Side-chain variants of a minibinder against a DUF2384 domain-containing protein

The target is a DUF2384 domain-containing protein from Pseudomonadota.

Target sequence: MTQDNVMAQDDRRQQVLTKAVFRAAEILGLTQAALAKVIGISAASVSRMRAGDYQLDPNGKEWELSALLVRLYRGLDAIMAGDETALRAWMRNPNSDLHKPPVELIANVTGLTQTLAYVDAYRARV

Starting binder sequence: SRYEENYNPKQKKVAAIQRKSAALYKEVEKEIKKTTSKKEKKELEKIKAGLASLVFHLQVIIDRL

In silico complex, binder last:
């Protein structure tokens, strides 16, 4: 694979995850400030992401945190069968099993992974 | 939910309860907006949180039926 082909594939991957994480945040009902906190970038960077002028750094923590947030969204969407109103209600309200609203928990990596594990446990059951 | 057209009869019965719970959640949201008492608003927020949890767990039940 030539160096030009590798760079083109990296650009496509960056565009895909960057669009996916922003879309996931919209459906989950996160403010741009909340998204910035979840994935560890500035609010200015999120504003540029919305405008198409920012791409996630594949070598940065923002990439890993974004992948986790997208996975959380996909798990919730699978459980809730695409009910965006119910998804947002679940995210914003205190949760007796997790002890805080999920939207507050995901602001750091420990809370994000705890919330993801909770959702994954329900998603895995048949 | 988007899978509801394929639900079996047991799933449909629980889904009807879930829809009523979701509707009640929205009514409590409206009531919170009208309420000026900080104390009353806090109690309504507790009810709203319980309804959000109920909708989530009813969907988990539906998925297993």
């Amino acid at each position: 694979m030539t160096q030009d082909n590798v760079m083109a594939q990296d650009d496509r991957r960056q565009q895909v995850l960057t669009k996916a994480v922003f879309r996931a945040a919209e459906i989950l009902g996160l403010t741009q400030a909340a998204l910035a906190k979840v994935i560890g970038i500035s609010a200015a960077s999120v504003s540029r992401m919305r405008a198409g002028d920012y791409q996630l750094d594949p070598n940065g923590k923002e990439w890993e945190l974004s992948a986790l947030l997208v996975r959380l969204y996909r798990g919730l969407d699978a459980i809730m069968a695409g009910d965006e109103t119910a998804l947002r209600a679940w995210m914003r309200n205190p949760n007796s099993d997790l002890h805080k609203p999920p939207v507050e928990l995901i602001a750091n990596v420990t809370g994000l992974t705890q919330t993801l594990a909770y959702v994954d446990a329900y998603r895995a059951r048949v | 939910s988007r899978y509801e057209e394929n639900y079996n009869p047991k799933q449909k019965k629980v889904a009807a309860i879930q829809r009523k719970s979701a509707a009640l959640y929205k009514e409590v949201e409206k009531e919170i907006k009208k309420t000026t008492s900080k104390k009353e608003k806090k109690e309504l927020e507790k009810i709203k949180a319980g309804l959000a949890s109920l909708v989530f767990h009813l969907q988990v039940i539906i998925d297993r039926l």

Every structure and outcome described here is computed rather than measured, so all statements about binding are predictions.

1. The p.Arg2Lys/p.Ala52Ile mutant's engagement with the target is predicted to fade relative to the starting design. In that design, binder Arg2, in the N-terminal loop, forms a salt bridge with target Asp77 and rests against target Ala81, with which it shares a backbone hydrogen bond. Binder Ala52, in helix 2, lies against target Ala89 and Asn93. The mutant cannot be placed reliably on the target. Lysine keeps the charge with less reach, and isoleucine adds branched bulk; either could be responsible. The starting design remains the current lead.

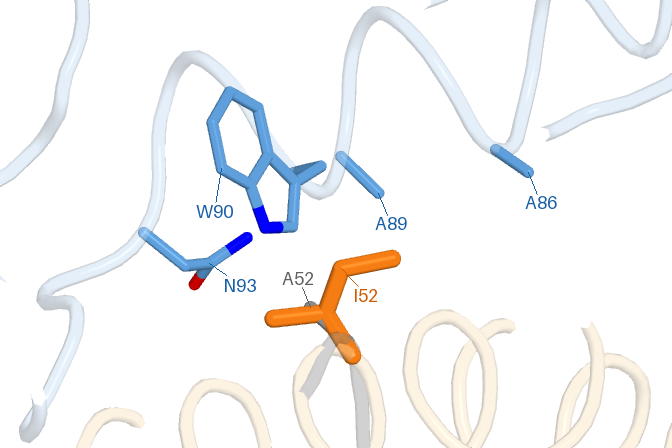
Binder p.Ala52Ile is overlaid on the earlier design's pose, with the old side chain gray, the new one orange and target Ala86, Ala89, Trp90 and Asn93 blue. Here and below, any dashes link polar atoms that lie close in one sampled model; the text counts only contacts that most of the models share.

2. Under p.Ala49Lys/p.Ala52Asp, the interface is expected to become weaker. Both alanines face the target from helix 2, with Ala49 touching target Asn93 and Pro94. No dependable arrangement of the complex emerges for the mutant. Larger, charged side chains probably fit poorly where methyl groups meet the target, although the two effects cannot be separated.

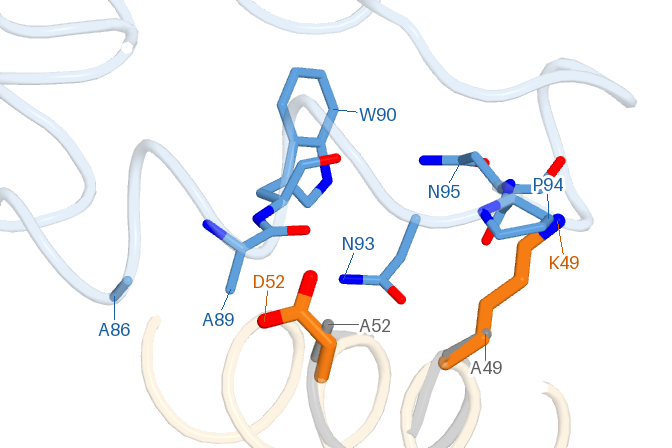
Binder p.Ala49Lys/p.Ala52Asp is overlaid on the earlier pose beside target Ala89, Trp90, Asn93 and Pro94.

3. Taken on its own, p.Ala52Thr appears to disfavor binding in the prediction. Alanine's contacts with target Ala89 and Asn93 give way to an uncertain placement of the whole binder. Threonine adds only a methyl and a hydroxyl, which suggests that there is little spare room here.

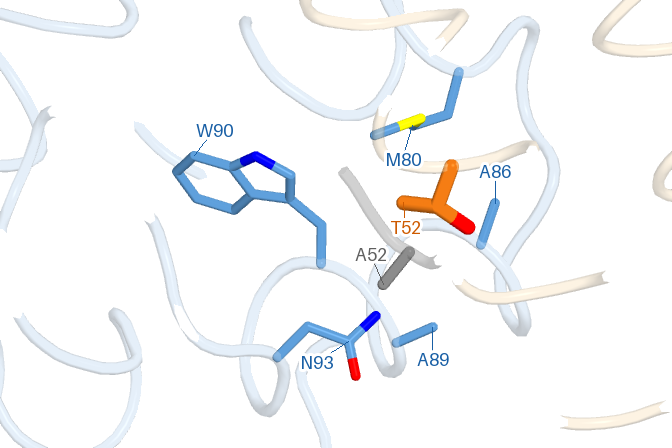
Binder p.Ala52Thr is shown with target Met80, Ala86, Ala89, Trp90 and Asn93.

4. Here p.Gln18Arg raises predicted binding. Binder Gln18, in helix 1, has no consistent partner on the target, whereas arginine forms a salt bridge with Asp83 in a target loop. The longer, positive side chain seems to reach a carboxylate that glutamine leaves unused. This mutant becomes the current lead.

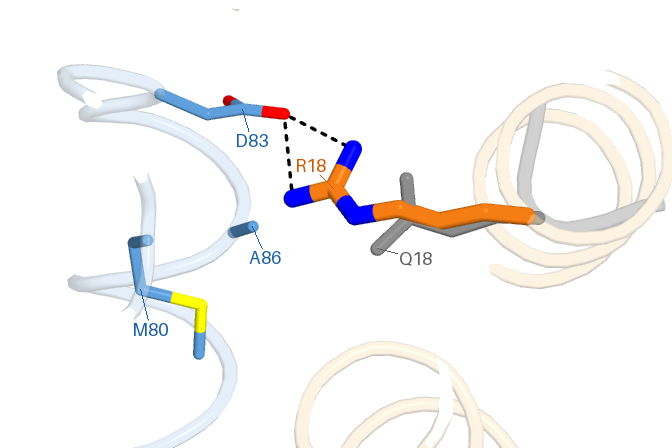
Binder p.Gln18Arg is shown with target Met80, Asp83 and Ala86.

5. If p.His57Arg is made, modelled binding is likely to be poorer than that of the current lead. Binder His57, in helix 2, sits against target Tyr122. Arginine gives up that contact and pairs with target Asp97 instead. A salt bridge must repay the cost of stripping water from two charges, and this one may be worth less than the ring contact it replaces. His57 is kept.

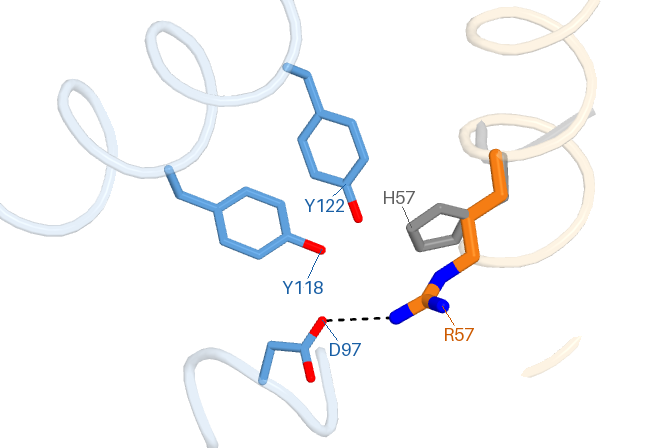
Binder p.His57Arg is shown with target Asp97, Tyr118 and Tyr122.

6. Predicted affinity after p.Ala52Leu is greatly reduced. Alanine fits against target Ala89 and Asn93, but with leucine the model finds no convincing complex. Leucine has neither the hydroxyl of threonine nor its branch next to the backbone, so size is the simplest explanation common to all four replacements tried here.

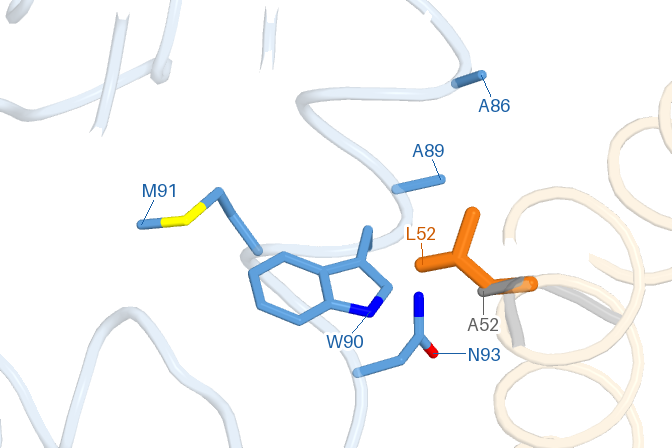
Binder p.Ala52Leu is overlaid on the earlier pose beside target Ala86, Ala89, Trp90 and Asn93.

7. The p.Tyr25Phe mutant's engagement with the target is predicted to fade sharply. Binder Tyr25 extends from helix 1 to lie against target Ala89 and hydrogen-bond to target Asn93. Phenylalanine keeps the ring and lacks only the hydroxyl, yet the binder's position becomes uncertain. This points to the hydrogen bond as an important anchor that ring packing alone cannot replace.

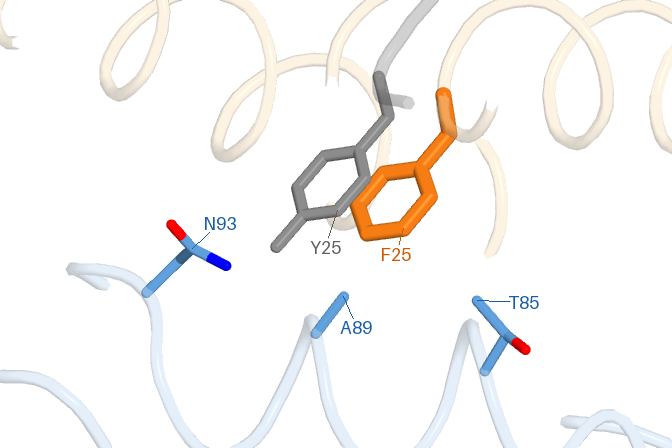
Binder p.Tyr25Phe is shown with target Thr85, Ala89 and Asn93.

8. Under p.Phe56Gln, the interface is expected to become much weaker. Binder Phe56, in helix 2, nestles among target Ile79, Met80, Trp90, Tyr118 and Tyr122, a hydrophobic pocket rich in aromatic rings. The glutamine mutant yields no trustworthy bound structure. A flexible polar amide presumably neither fills this space nor finds good substitutes there for its hydrogen bonds to water.

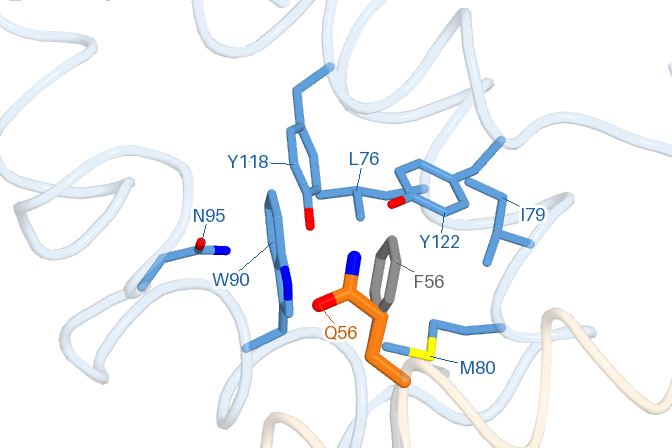
Binder p.Phe56Gln is overlaid on the earlier pose among target Ile79, Met80, Trp90, Tyr118 and Tyr122.

9. Taken as a pair, p.Tyr25Met/p.Phe56Val appears to disfavor predicted binding strongly. Methionine cannot reproduce the tyrosine hydroxyl's bond to target Asn93, and valine offers far less surface than phenylalanine to the pocket around target Trp90. The binder has no well-defined position on the target. Hydrophobic character alone seems insufficient, though this mutant does not show how the loss divides between the two sites.

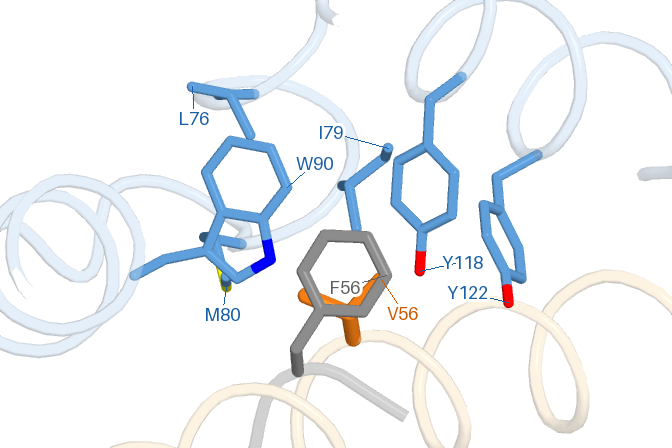
The binder's p.Phe56Val mutation is shown with target Leu76, Ile79, Met80, Trp90, Tyr118 and Tyr122.

10. Here p.Phe56Tyr/p.Asp63Phe lowers computed binding. Tyr56 touches the same pocket residues as Phe56. Near the end of binder helix 2, Asp63 only grazes target Ala78 and Ile79, while Phe63 presses against both and against target Arg123. Binder Gln59 also gains contact with target Ile79 and a hydrogen bond to its backbone. However, binder Arg2 loses its salt bridge to target Asp77, along with its packing and backbone bond to target Ala81. That loss may outweigh the gains, but it cannot be assigned to either mutation, and neither is kept.

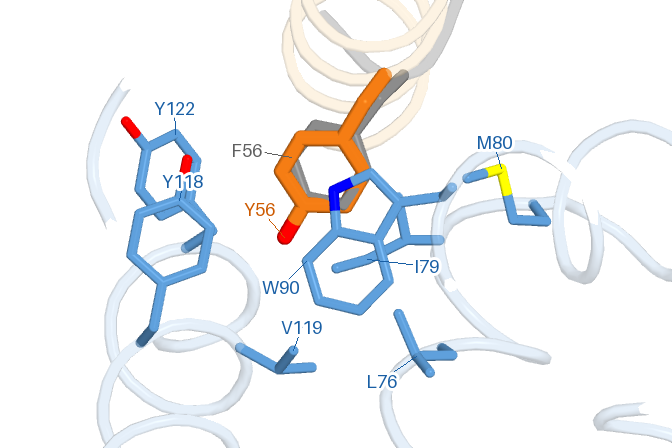
The binder's p.Phe56Tyr mutation is shown with target Ile79, Met80, Trp90, Tyr118 and Tyr122.

11. If p.Arg2Glu is made, binding is predicted to be poorer. Arginine engages target Asp77 and Ala81, whereas glutamate makes no lasting contact. Reversing the charge probably turns attraction to Asp77 into repulsion. Even the backbone hydrogen bond disappears, suggesting that the salt bridge helps hold this binder loop in place.

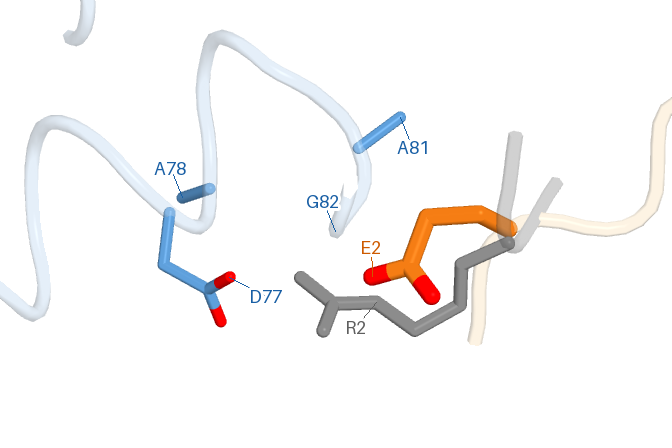
Binder p.Arg2Glu is shown with target Asp77, Ala78, Ala81 and Gly82.

12. Predicted affinity after p.Arg18Met/p.Ser53Glu is improved. Met18 surrenders the salt bridge to target Asp83 and finds no stable contact in its place. In helix 2, where Ser53 has no regular partner, Glu53 hydrogen-bonds to both the backbone and the side chain of target Ser96, despite the nearby negative charge of target Asp97. Binder Phe56 also picks up target Leu76, and binder Gln59 picks up target Ile79. The new hydrogen bonds are a plausible source of the gain, but neither mutation is tested alone. Both pass into the current lead.

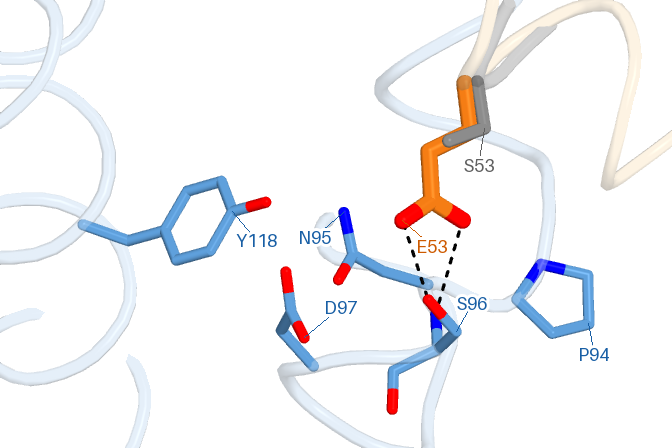
The binder's p.Ser53Glu mutation is shown with target Pro94, Asn95, Ser96, Asp97 and Tyr118.

13. The p.Phe56Glu mutant's engagement with the target is expected to fade markedly. In the current lead, the ring touches target Leu76, Ile79, Met80, Trp90, Tyr118 and Tyr122; with glutamate, no binding geometry is reliably predicted. Burying a carboxylate among nonpolar groups is costly, and that penalty probably adds to the loss of the ring.

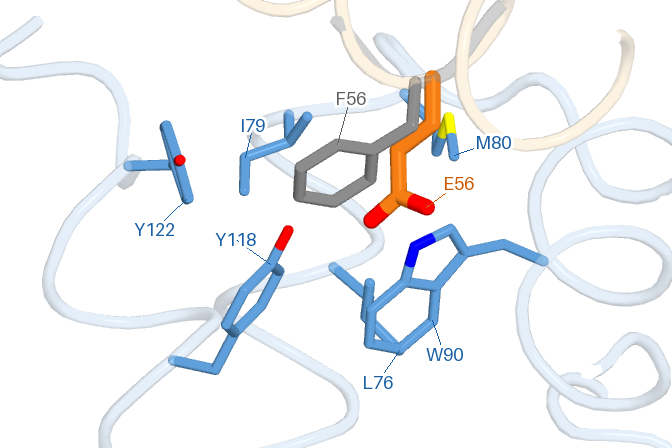
Binder p.Phe56Glu is overlaid on the earlier pose among target Leu76, Ile79, Met80, Trp90, Tyr118 and Tyr122.

14. Under p.Asp63Asn, the modelled interface becomes much stronger. In the current lead, binder Asp63 rests against target Ala124, whereas Asn63 hydrogen-bonds to the backbone of target Ile79. The two side chains are almost the same size, but the amide can donate a hydrogen bond to a backbone carbonyl and the carboxylate cannot, which may explain the gain. Elsewhere, binder Ala49 gains contact with target Pro94, and binder Gln59 loses contact with target Ile79. This mutant becomes the current lead.

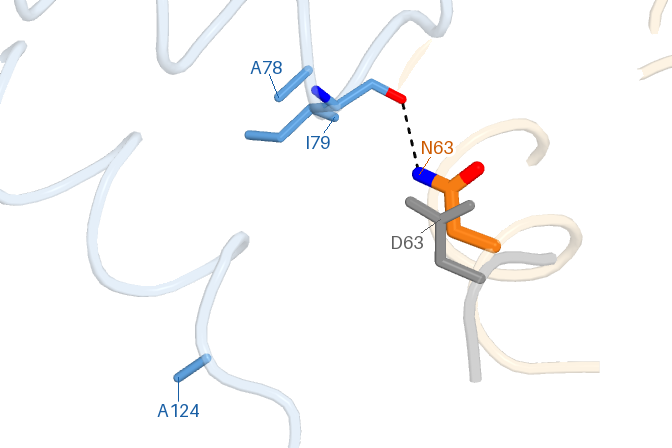
Binder p.Asp63Asn is shown with target Ala78, Ile79 and Ala124.

15. Taken on its own, p.Phe56Val appears to disfavor computed binding heavily. Valine still touches target Met80 and Trp90 but no longer reaches Ile79, Tyr118 or Tyr122. Binder Val55 gains contact with target Ala86, while binder Ala49 parts from target Asn93. Binder Glu53 loses its bond to the side chain of target Ser96 and moves away from target Asp97. An underfilled pocket thus seems to disturb the seating of helix 2 more widely.

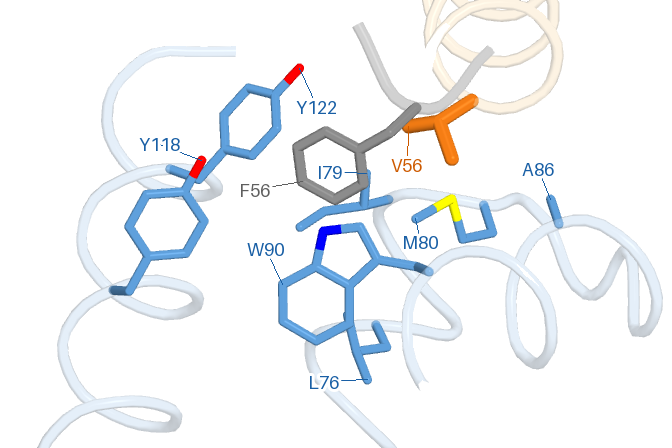
Binder p.Phe56Val is shown with target Ile79, Met80, Ala86, Trp90, Tyr118 and Tyr122.

16. Here p.Phe56Ile greatly lowers predicted binding. Isoleucine retains target Ile79, Met80 and Trp90 but misses Tyr118 and Tyr122, and binder His57 also loses its contact with Tyr122. Spanning the pocket as far as these tyrosines apparently takes the length and flat face of a ring, so Phe56 is kept.

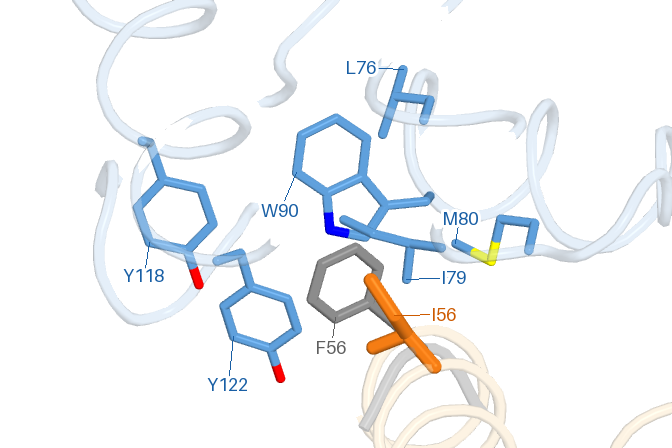
Binder p.Phe56Ile is shown with target Ile79, Met80, Trp90, Tyr118 and Tyr122.

The best design overall is mutant 14, which is predicted to bind far better than the starting design and differs from it by p.Gln18Met/p.Ser53Glu/p.Asp63Asn.

Final binder sequence: SRYEENYNPKQKKVAAIMRKSAALYKEVEKEIKKTTSKKEKKELEKIKAGLAELVFHLQVIINRL

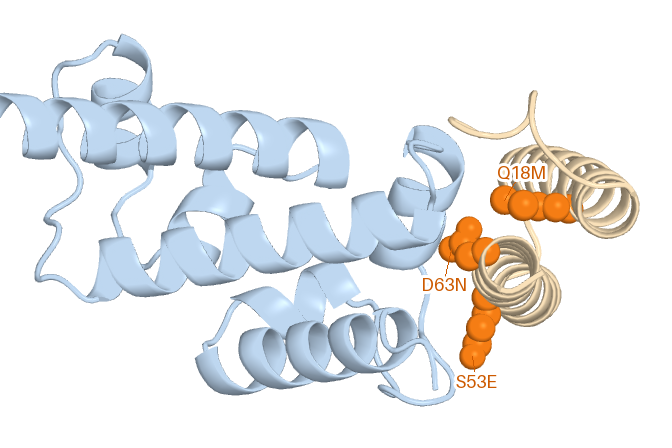
The whole final complex is shown with the target pale blue, the binder pale orange and the side chains that differ from the start as orange spheres.

Against this target, the predictions favor phenylalanine at binder position 56, filling the pocket of target Ile79, Met80, Trp90, Tyr118 and Tyr122. Beside it they favor a small alanine at position 52 and a tyrosine at position 25, whose hydroxyl reaches target Asn93. Arg2 is preferred opposite target Asp77, and His57 against target Tyr122. At position 63 they favor a neutral amide that can bond to the backbone of target Ile79. Glu53, bonding to target Ser96, and a small Ala49 also belong to the preferred design, though the evidence for each comes from paired mutations. Arginine at position 18 helps on its own, but the best design does without it.

The predictions argue against smaller aliphatic, polar or charged replacements for Phe56, added bulk at position 52, removal of the Tyr25 hydroxyl and a negative charge at position 2. They also caution against gaining a salt bridge or extra packing at the expense of the contacts made by His57 or Arg2.